The target is a NADAR domain-containing protein.

Target sequence: MHVVPKFEGDYFFLSNFYEAPIIFSSPILAPGEDGLKFMTGEHAFQAAKIHAMDPVDKQARMNYVVSVANAPTPSKAKYLGRSVKIDLDKWDSIKDECMREVVFQKFLQHPELRTQLRATGSAMLVEGNTWGDTYWGRADGKGYNKLGAILMEVRGWWHWQARRNQPEMGS

Starting minibinder sequence: MRLSEEEVYRRMSRSPRMRRAYRRLFPKLSDEEGARRFARILAKINAFVDLEENPELLERVVEMLEKRARLEGLD

Computed backbone of the complex, before any changes:
Amino acid sequence: MHVVPKFEGDYFFLSNFYEAPIIFSSPILAPGEDGLKFMTGEHAFQAAKIHAMDPVDKQARMNYVVSVANAPTPSKAKYLGRSVKIDLDKWDSIKDECMREVVFQKFLQHPELRTQLRATGSAMLVEGNTWGDTYWGRADGKGYNKLGAILMEVRGWWHWQARRNQPEMGS
Amino acid sequence: MRLSEEEVYRRMSRSPRMRRAYRRLFPKLSDEEGARRFARILAKINAFVDLEENPELLERVVEMLEKRARLEGLD
Repeated sequence: MHVVPKFEGDYFFLSNFYEAPIIFSSPILAPGEDGLKFMTGEHAFQAAKIHAMDPVDKQARMNYVVSVANAPTPSKAKYLGRSVKIDLDKWDSIKDECMREVVFQKFLQHPELRTQLRATGSAMLVEGNTWGDTYWGRADGKGYNKLGAILMEVRGWWHWQARRNQPEMGS
Repeated sequence: MRLSEEEVYRRMSRSPRMRRAYRRLFPKLSDEEGARRFARILAKINAFVDLEENPELLERVVEMLEKRARLEGLD
């Protein structure tokens, strides 16, 4: 089994820091029905923390999401996400699904990236990192690699779609 | 090529499968308003043709949007 041990170089497109704008439309968060555009998967993921903010303060929730959408870098978006006050138990209960939606939308909205994702074949995709993230990735050979697992799940879904749409031509 | 919002709206308005989708996503909107909203979403991400041609992809997208709406407290 081939392993992609971190998302850099030719594999940087797998990183949440890769610039692949994602448009998220929301019944509440889409002012004027235009939706919000997030430069990277990291921006979109940090914006999802709105679902764990105090629901009573709609203006604070809107201000947060707009500030994340306007963040000039994914590092700034991540910082904003660390700073926002959220219900941690609520966030823990939804964060995997939020990440799954972000990754799915990234590859739904960028067909050229689907081609690159399919080209990874059956390789093990690992978000290797040096900043100690052992939930989404792996640091020092340790971690759940939840982002890698989600990427491989989405890759599997698009492999199934590609096979379904192929003409019957024989091998 | 990329379909305009108006072209997506016209094609969506004639599609029973798309009608079931936007009624499900926007149950409090009229058919015209719901179709307009969904058409705008799909035109912006250039996904209408993909979803029109693939009912399972449409179902996946609708499920994700419904889940987001519940988290936002719209239902």

All structures and binding outcomes described here are computed predictions, not experimental measurements.

## Step 1: position 54

Asn54→Asp is predicted to be strongly beneficial. In the starting binder, this loop residue only grazes target Gln161. Aspartate hydrogen-bonds to Gln161 and forms a salt bridge with target Arg164, so the gain probably comes from placing a negative charge beside a positive one with almost no change in size. A close approach between like charges, binder Arg60 and target Arg100, also disappears. This design becomes the incumbent.

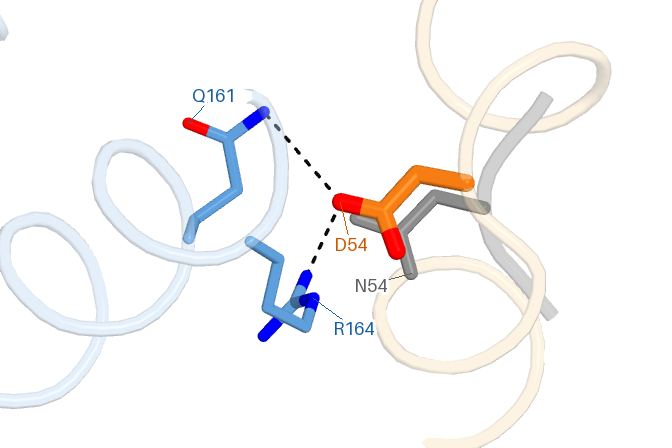
Asn54→Asp beside target Gln161 and Arg164, with the old side chain in gray, the new one in orange and target residues in blue. Here and below, any dashes link polar atoms that lie close in one sampled model; the text counts only contacts that most of the models share.

## Step 2: position 56

With Glu56→Leu, computed binding is essentially unchanged. Glu56, on binder helix 5, hydrogen-bonds to target Trp160 and forms a salt bridge with Arg164. Leucine can do neither but rests against both residues, and this nonpolar contact may offset the loss. The incumbent stands.

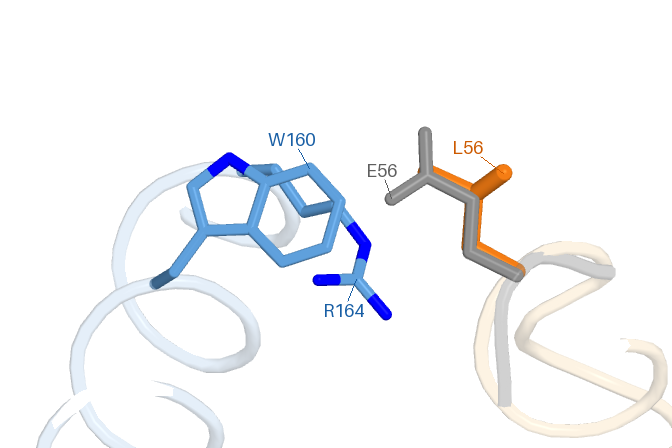
Glu56→Leu with target Trp160 and Arg164.

## Step 3: position 44

Lys44→Arg is predicted to be neutral. Lysine, on binder helix 3, lies against target Ile23 and Asp34. Arginine leaves Ile23 but stays on Asp34 and hydrogen-bonds to its backbone, while binder Met64 picks up target Gln105. The exchange appears even, and Lys44 is retained.

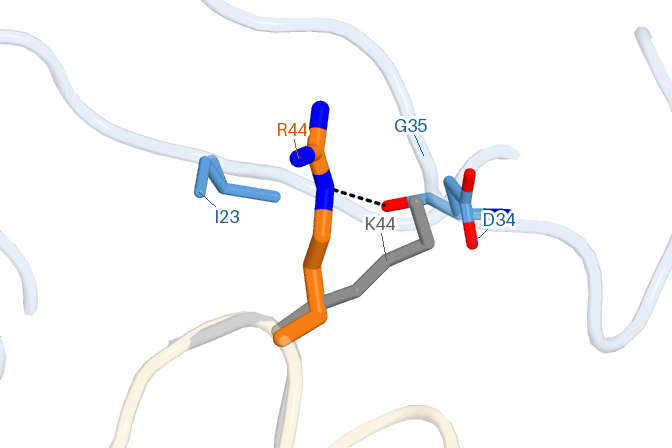
Lys44→Arg with target Ile23, Asp34 and Gly35.

## Step 4: position 72

The predicted effect of Glu72→Trp is strongly negative. Near the end of binder helix 5, glutamate hydrogen-bonds to target Ser26 and contacts Ile28 and His51. Tryptophan sits against Ile50 and His51 instead, abandoning the Ser26 and Ile28 loop, and binder Leu57 loses target Phe104. The bulky ring seems a poor substitute for a hydrogen-bond acceptor here and is rejected.

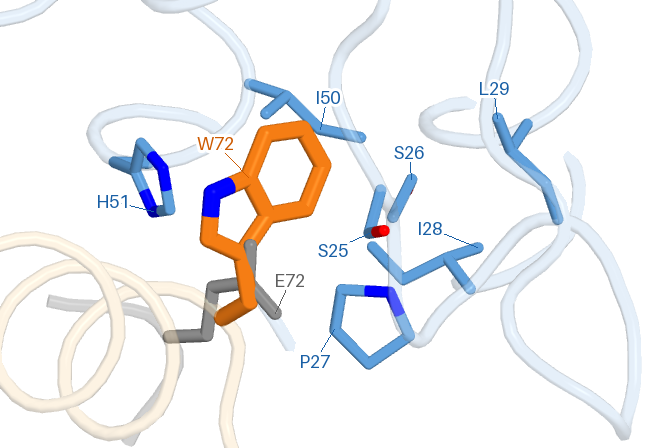
Glu72→Trp with target Ser26, Ile28, Ile50 and His51.

## Step 5: position 37

Arg37→Lys leaves computed binding about where it was. Arginine, on binder helix 3, only brushes target Ser26 and Pro27, and lysine only brushes Pro27. A charge-conserving swap at the edge of the interface probably has little to alter. Arg37 stays.

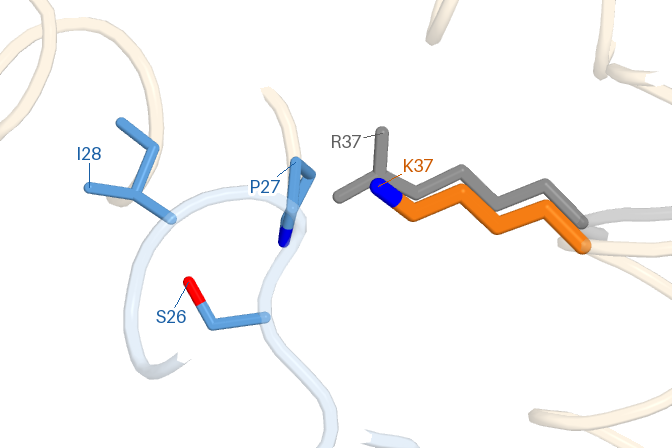
Arg37→Lys near target Ser26, Pro27 and Ile28.

## Step 6: positions 60 and 74

Together, Arg60→Val/Leu74→Trp are predicted to be neutral. Valine preserves the contacts that binder Arg60 makes with target Phe104 and Trp157, suggesting that nonpolar packing can serve here. Trp74 extends leucine's contact with target Ile28 to Ser26 and Pro27. Elsewhere, binder Asp54 gains a hydrogen bond to target Asn165, and binder Lys44 loses target Asp34. Gains and losses may cancel, and neither mutation is kept.

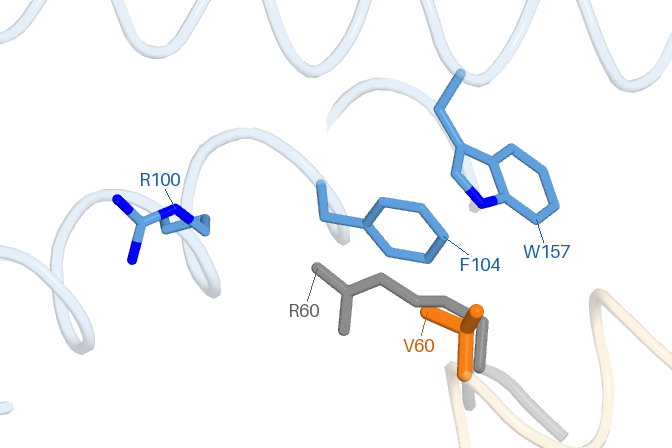
Arg60→Val with target Arg100, Phe104 and Trp157.

## Step 7: positions 68 and 74

Computed binding goes down with Arg68→Lys/Leu74→Val. Arg68, on binder helix 5, lies against target Phe24 and Ser26 and forms a salt bridge with Glu101. Lysine keeps the charge but makes only glancing contacts, perhaps because it lacks arginine's reach and broad guanidinium group. The shorter Val74 loses its hold on target Ile28. Either loss could be responsible, and the incumbent stands.

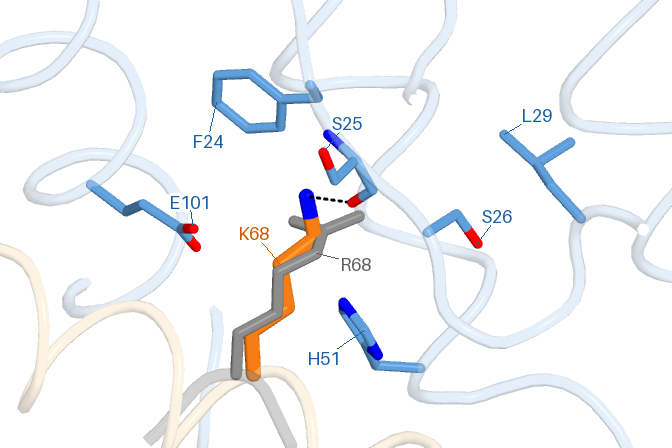
Arg68→Lys with target Phe24, Ser26, His51 and Glu101.

## Step 8: positions 56 and 61

Glu56→Trp/Val61→Ile is predicted to be deleterious. Trp56 gives up target Trp160 and Arg164 for Trp157, while Ile61 firms up valine's marginal contact with target Phe104 and Leu108. Binder Ala47 and Met64 also gain packing, but binder Leu57 loses Leu108 and Arg60 loses Phe104. The added bulk may displace neighbors that already fit, although the two mutations cannot be separated. Both are discarded.

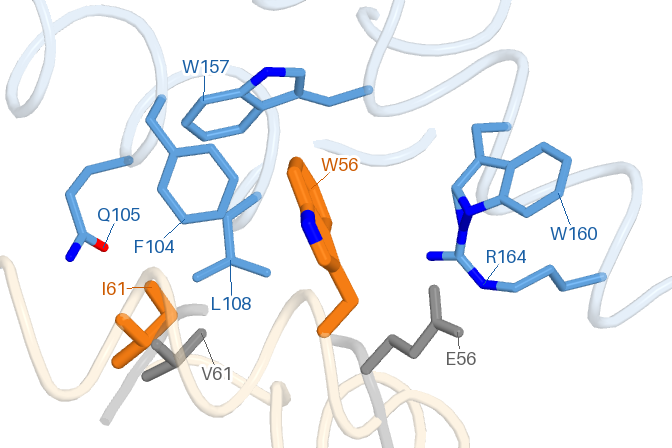
Glu56→Trp/Val61→Ile with target Phe104, Leu108, Trp157, Trp160 and Arg164.

## Step 9: position 69

For Ala69→Pro, computed binding drops sharply. Alanine makes only slight contact with target Ile28, and proline with Glu101, but the whole binder shifts. Its Leu57 comes away from target Phe104 and Leu108, and its Arg68 from Phe24. Proline cannot donate a backbone hydrogen bond and probably distorts helix 5, which carries much of the interface. Ala69 is retained.

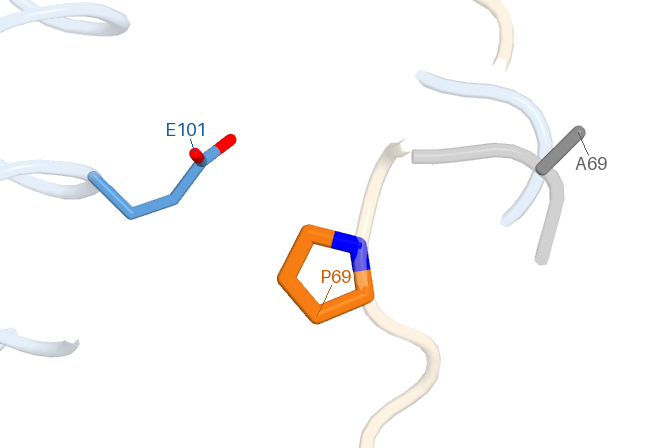
Ala69→Pro near target Glu101, with the old binder superimposed on the new pose.

## Step 10: positions 57 and 72

Leu57→Gly/Glu72→Gln has a large negative predicted effect. In the incumbent, Leu57 of helix 5 nestles among target Phe104, Leu108, Trp157 and Trp158, while Glu72 hydrogen-bonds to target Ser26. The variant cannot be placed reliably on the target, so its contacts are unknown. Glycine would vacate the hydrophobic site and destabilize the helix, a plausible cause, but Gln72 may contribute. Neither is kept.

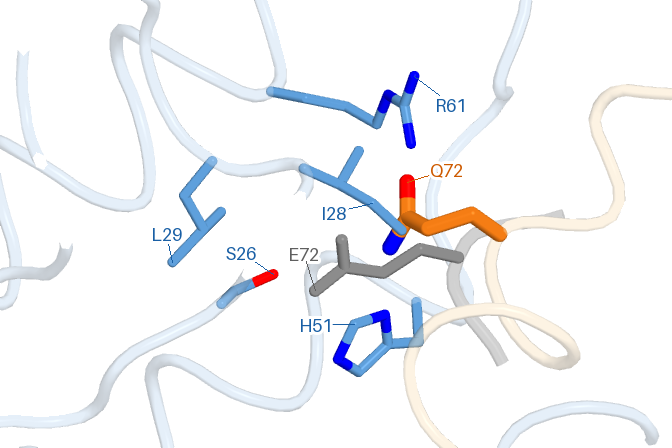
Glu72→Gln with target Ser26, Ile28 and His51, the variant superimposed on the earlier design's pose.

## Step 11: position 72

Glu72→Tyr is predicted to be deleterious. Tyrosine keeps target His51 but loses Ile28 and the hydrogen bond to Ser26. Binder Arg40 also leaves target Asp34, while binder Met64 gains Gln105. Tryptophan forfeits the same loop contacts in step 4, suggesting that aromatic rings do not fit as glutamate does. The incumbent stands.

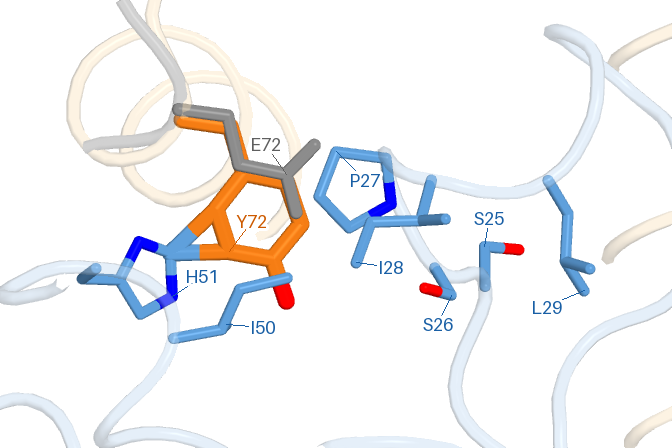
Glu72→Tyr with target Ser26, Ile28, Ile50 and His51.

## Step 12: positions 26 and 57

Computed binding falls steeply with Phe26→Lys/Leu57→Phe. The prediction settles on no dependable binding mode. Phenylalanine may be too large for the site that leucine occupies among target Phe104, Leu108, Trp157 and Trp158. Binder Phe26, in a loop, scarcely reaches target Pro27, but a charge in its place could disturb the binder's own fold. The cause remains unresolved, and both mutations are rejected.

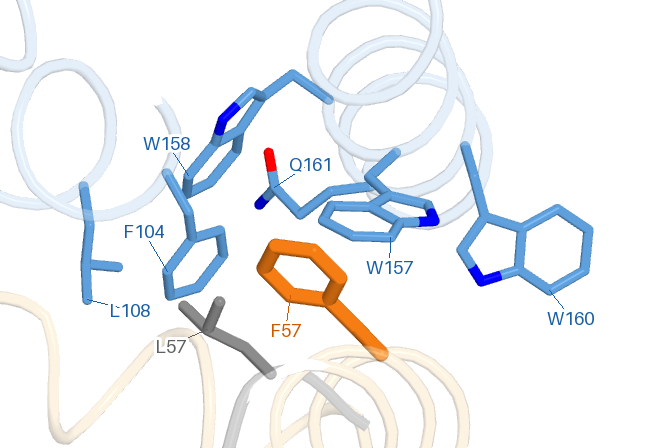
Leu57→Phe with target Phe104, Leu108, Trp157 and Trp158.

## Step 13: positions 64 and 67

The predicted effect of Met64→Gln/Lys67→Arg is positive. Both lie on binder helix 5. Glutamine preserves methionine's packing against target Glu101 and Phe104 and adds a hydrogen bond to Gln105. Lys67 forms a salt bridge with target Glu97, whereas arginine lies along Glu97, pairs with Glu101 and hydrogen-bonds to the Ile94 backbone. Binder Asp54 also gains a hydrogen bond to target Asn165, and binder Glu72 reaches Pro27. The richer polar network probably explains the gain, which cannot be assigned to either mutation alone. Both join Asp54 in the new incumbent.

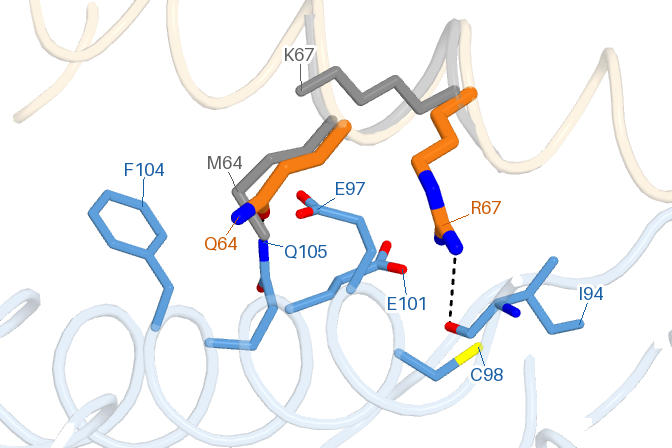
Met64→Gln/Lys67→Arg with target Ile94, Glu97, Glu101, Phe104 and Gln105.

## Step 14: positions 45 and 60

Ile45→Leu/Arg60→Lys is predicted to be strongly deleterious. Leu45, on binder helix 3, meets target Ile23 and Gln109 just as isoleucine does. Lys60 keeps target Phe104 but loses Trp157, which both arginine and valine contact. These modest differences do not readily explain so large an effect. Neither mutation is carried forward.

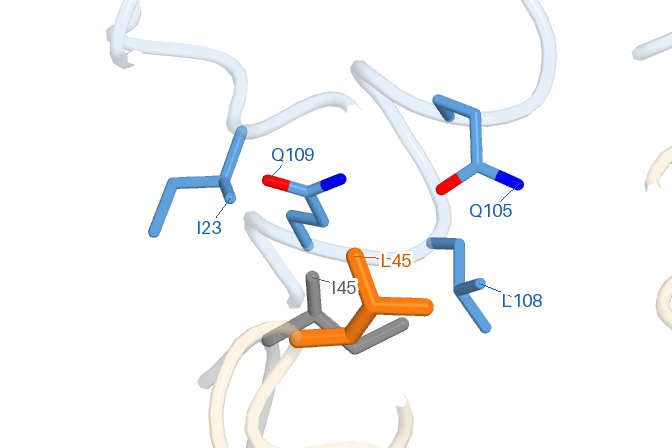
Ile45→Leu with target Ile23, Gln105, Leu108 and Gln109.

## Step 15: positions 56 and 68

With Glu56→Phe/Arg68→Ala, computed binding goes down. Phe56 keeps target Arg164 and adds Trp160, resembling the neutral leucine of step 2. Ala68 loses both target Phe24 and the salt bridge to Glu101, although binder Arg60 now pairs with that glutamate. Truncating Arg68 is the likelier cause, but this pair does not isolate it. The incumbent stands.

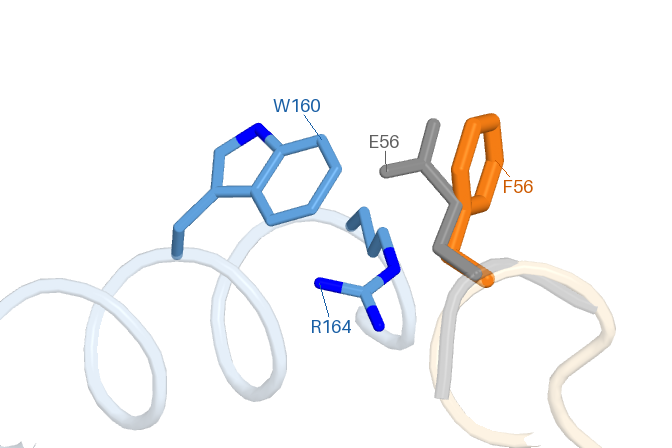
Glu56→Phe with target Trp160 and Arg164.

## Step 16: positions 45 and 67

The predicted effect of Ile45→Thr/Arg67→Lys is large and negative. Thr45 leaves target Ile23 and Gln109 for Leu108 and a backbone hydrogen bond to Arg114. Lys67 returns to its salt bridge with target Glu97, losing Ile94 and Glu101. The binder shifts, and despite new contacts from its Asn46 and Asp50, Asp50 loses its salt bridge to target Arg114 while Asp54 parts from Gln161 and Arg164. Earlier incumbents accommodate Lys67, so the smaller, polar Thr45 may be what unseats the binder. Both mutations are discarded.

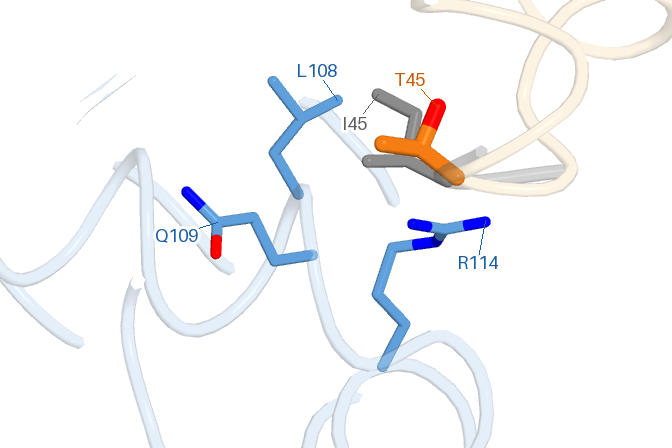
Ile45→Thr with target Leu108, Gln109 and Arg114, the old binder superimposed on the new pose.

## Step 17: position 68

Arg68→Gln is predicted to be deleterious. Glutamine still rests on target Phe24 but, being uncharged, cannot form the salt bridge with Glu101. The lysine and alanine variants lack that bridge too, and this single mutation gives the clearest indication that it matters. Arg68 is retained.

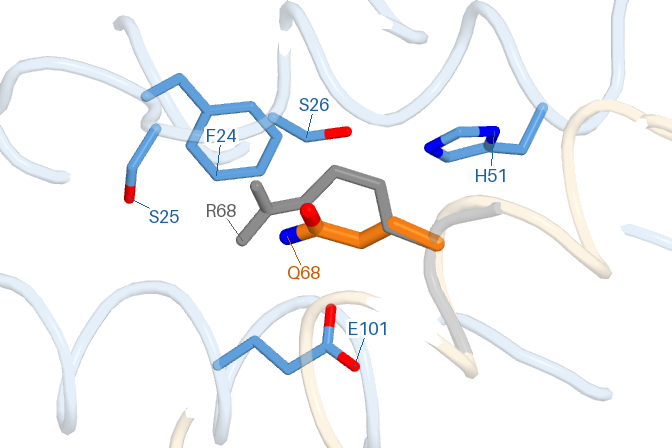
Arg68→Gln with target Phe24, Ser26, His51 and Glu101.

## Final design and target preferences

The best design is the incumbent from step 13, carrying Asn54→Asp/Met64→Gln/Lys67→Arg. Its interface is modeled with confidence, and its predicted binding is far better than that of the starting binder.

Final sequence: MRLSEEEVYRRMSRSPRMRRAYRRLFPKLSDEEGARRFARILAKINAFVDLEEDPELLERVVEQLERRARLEGLD

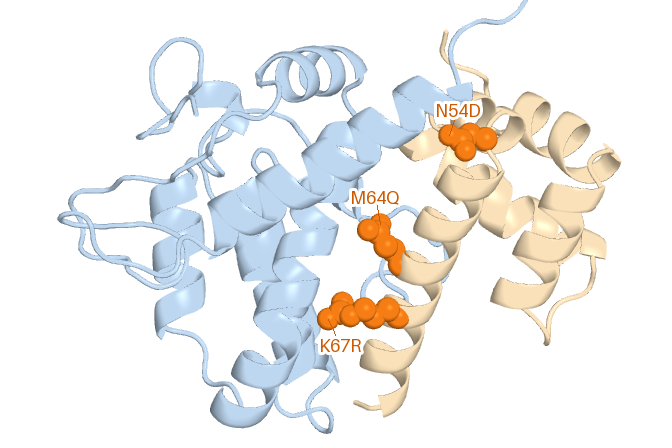
The final complex, with the target in pale blue, the binder in pale orange and side chains that differ from the start as orange spheres.

The predictions favor a hydrophobic center flanked by matched charges. Binder Leu57 sits among target Phe104, Leu108, Trp157 and Trp158, with position 60 covering Phe104 and Trp157, and binder Ile45 meets target Ile23 and Gln109. Leucine at 57 and isoleucine at 45 are the safest choices, although their replacements appear only in double mutants.

On one flank, the predictions favor acidic binder residues: Asp54 for target Arg164, Gln161 and Asn165, and the unvaried Asp50 for target Arg114. On the other, they favor arginine at 68 for target Glu101 and, as a pair, Gln64 and Arg67 for target Gln105, Glu101 and the Ile94 backbone. Glutamate at 72 secures the target's Ser26 loop.

Conservative swaps at binder positions 37 and 44, and leucine at 56, make little predicted difference. The predictions argue against aromatic residues at 72, proline within helix 5, and replacements at 68 that break the salt bridge to target Glu101.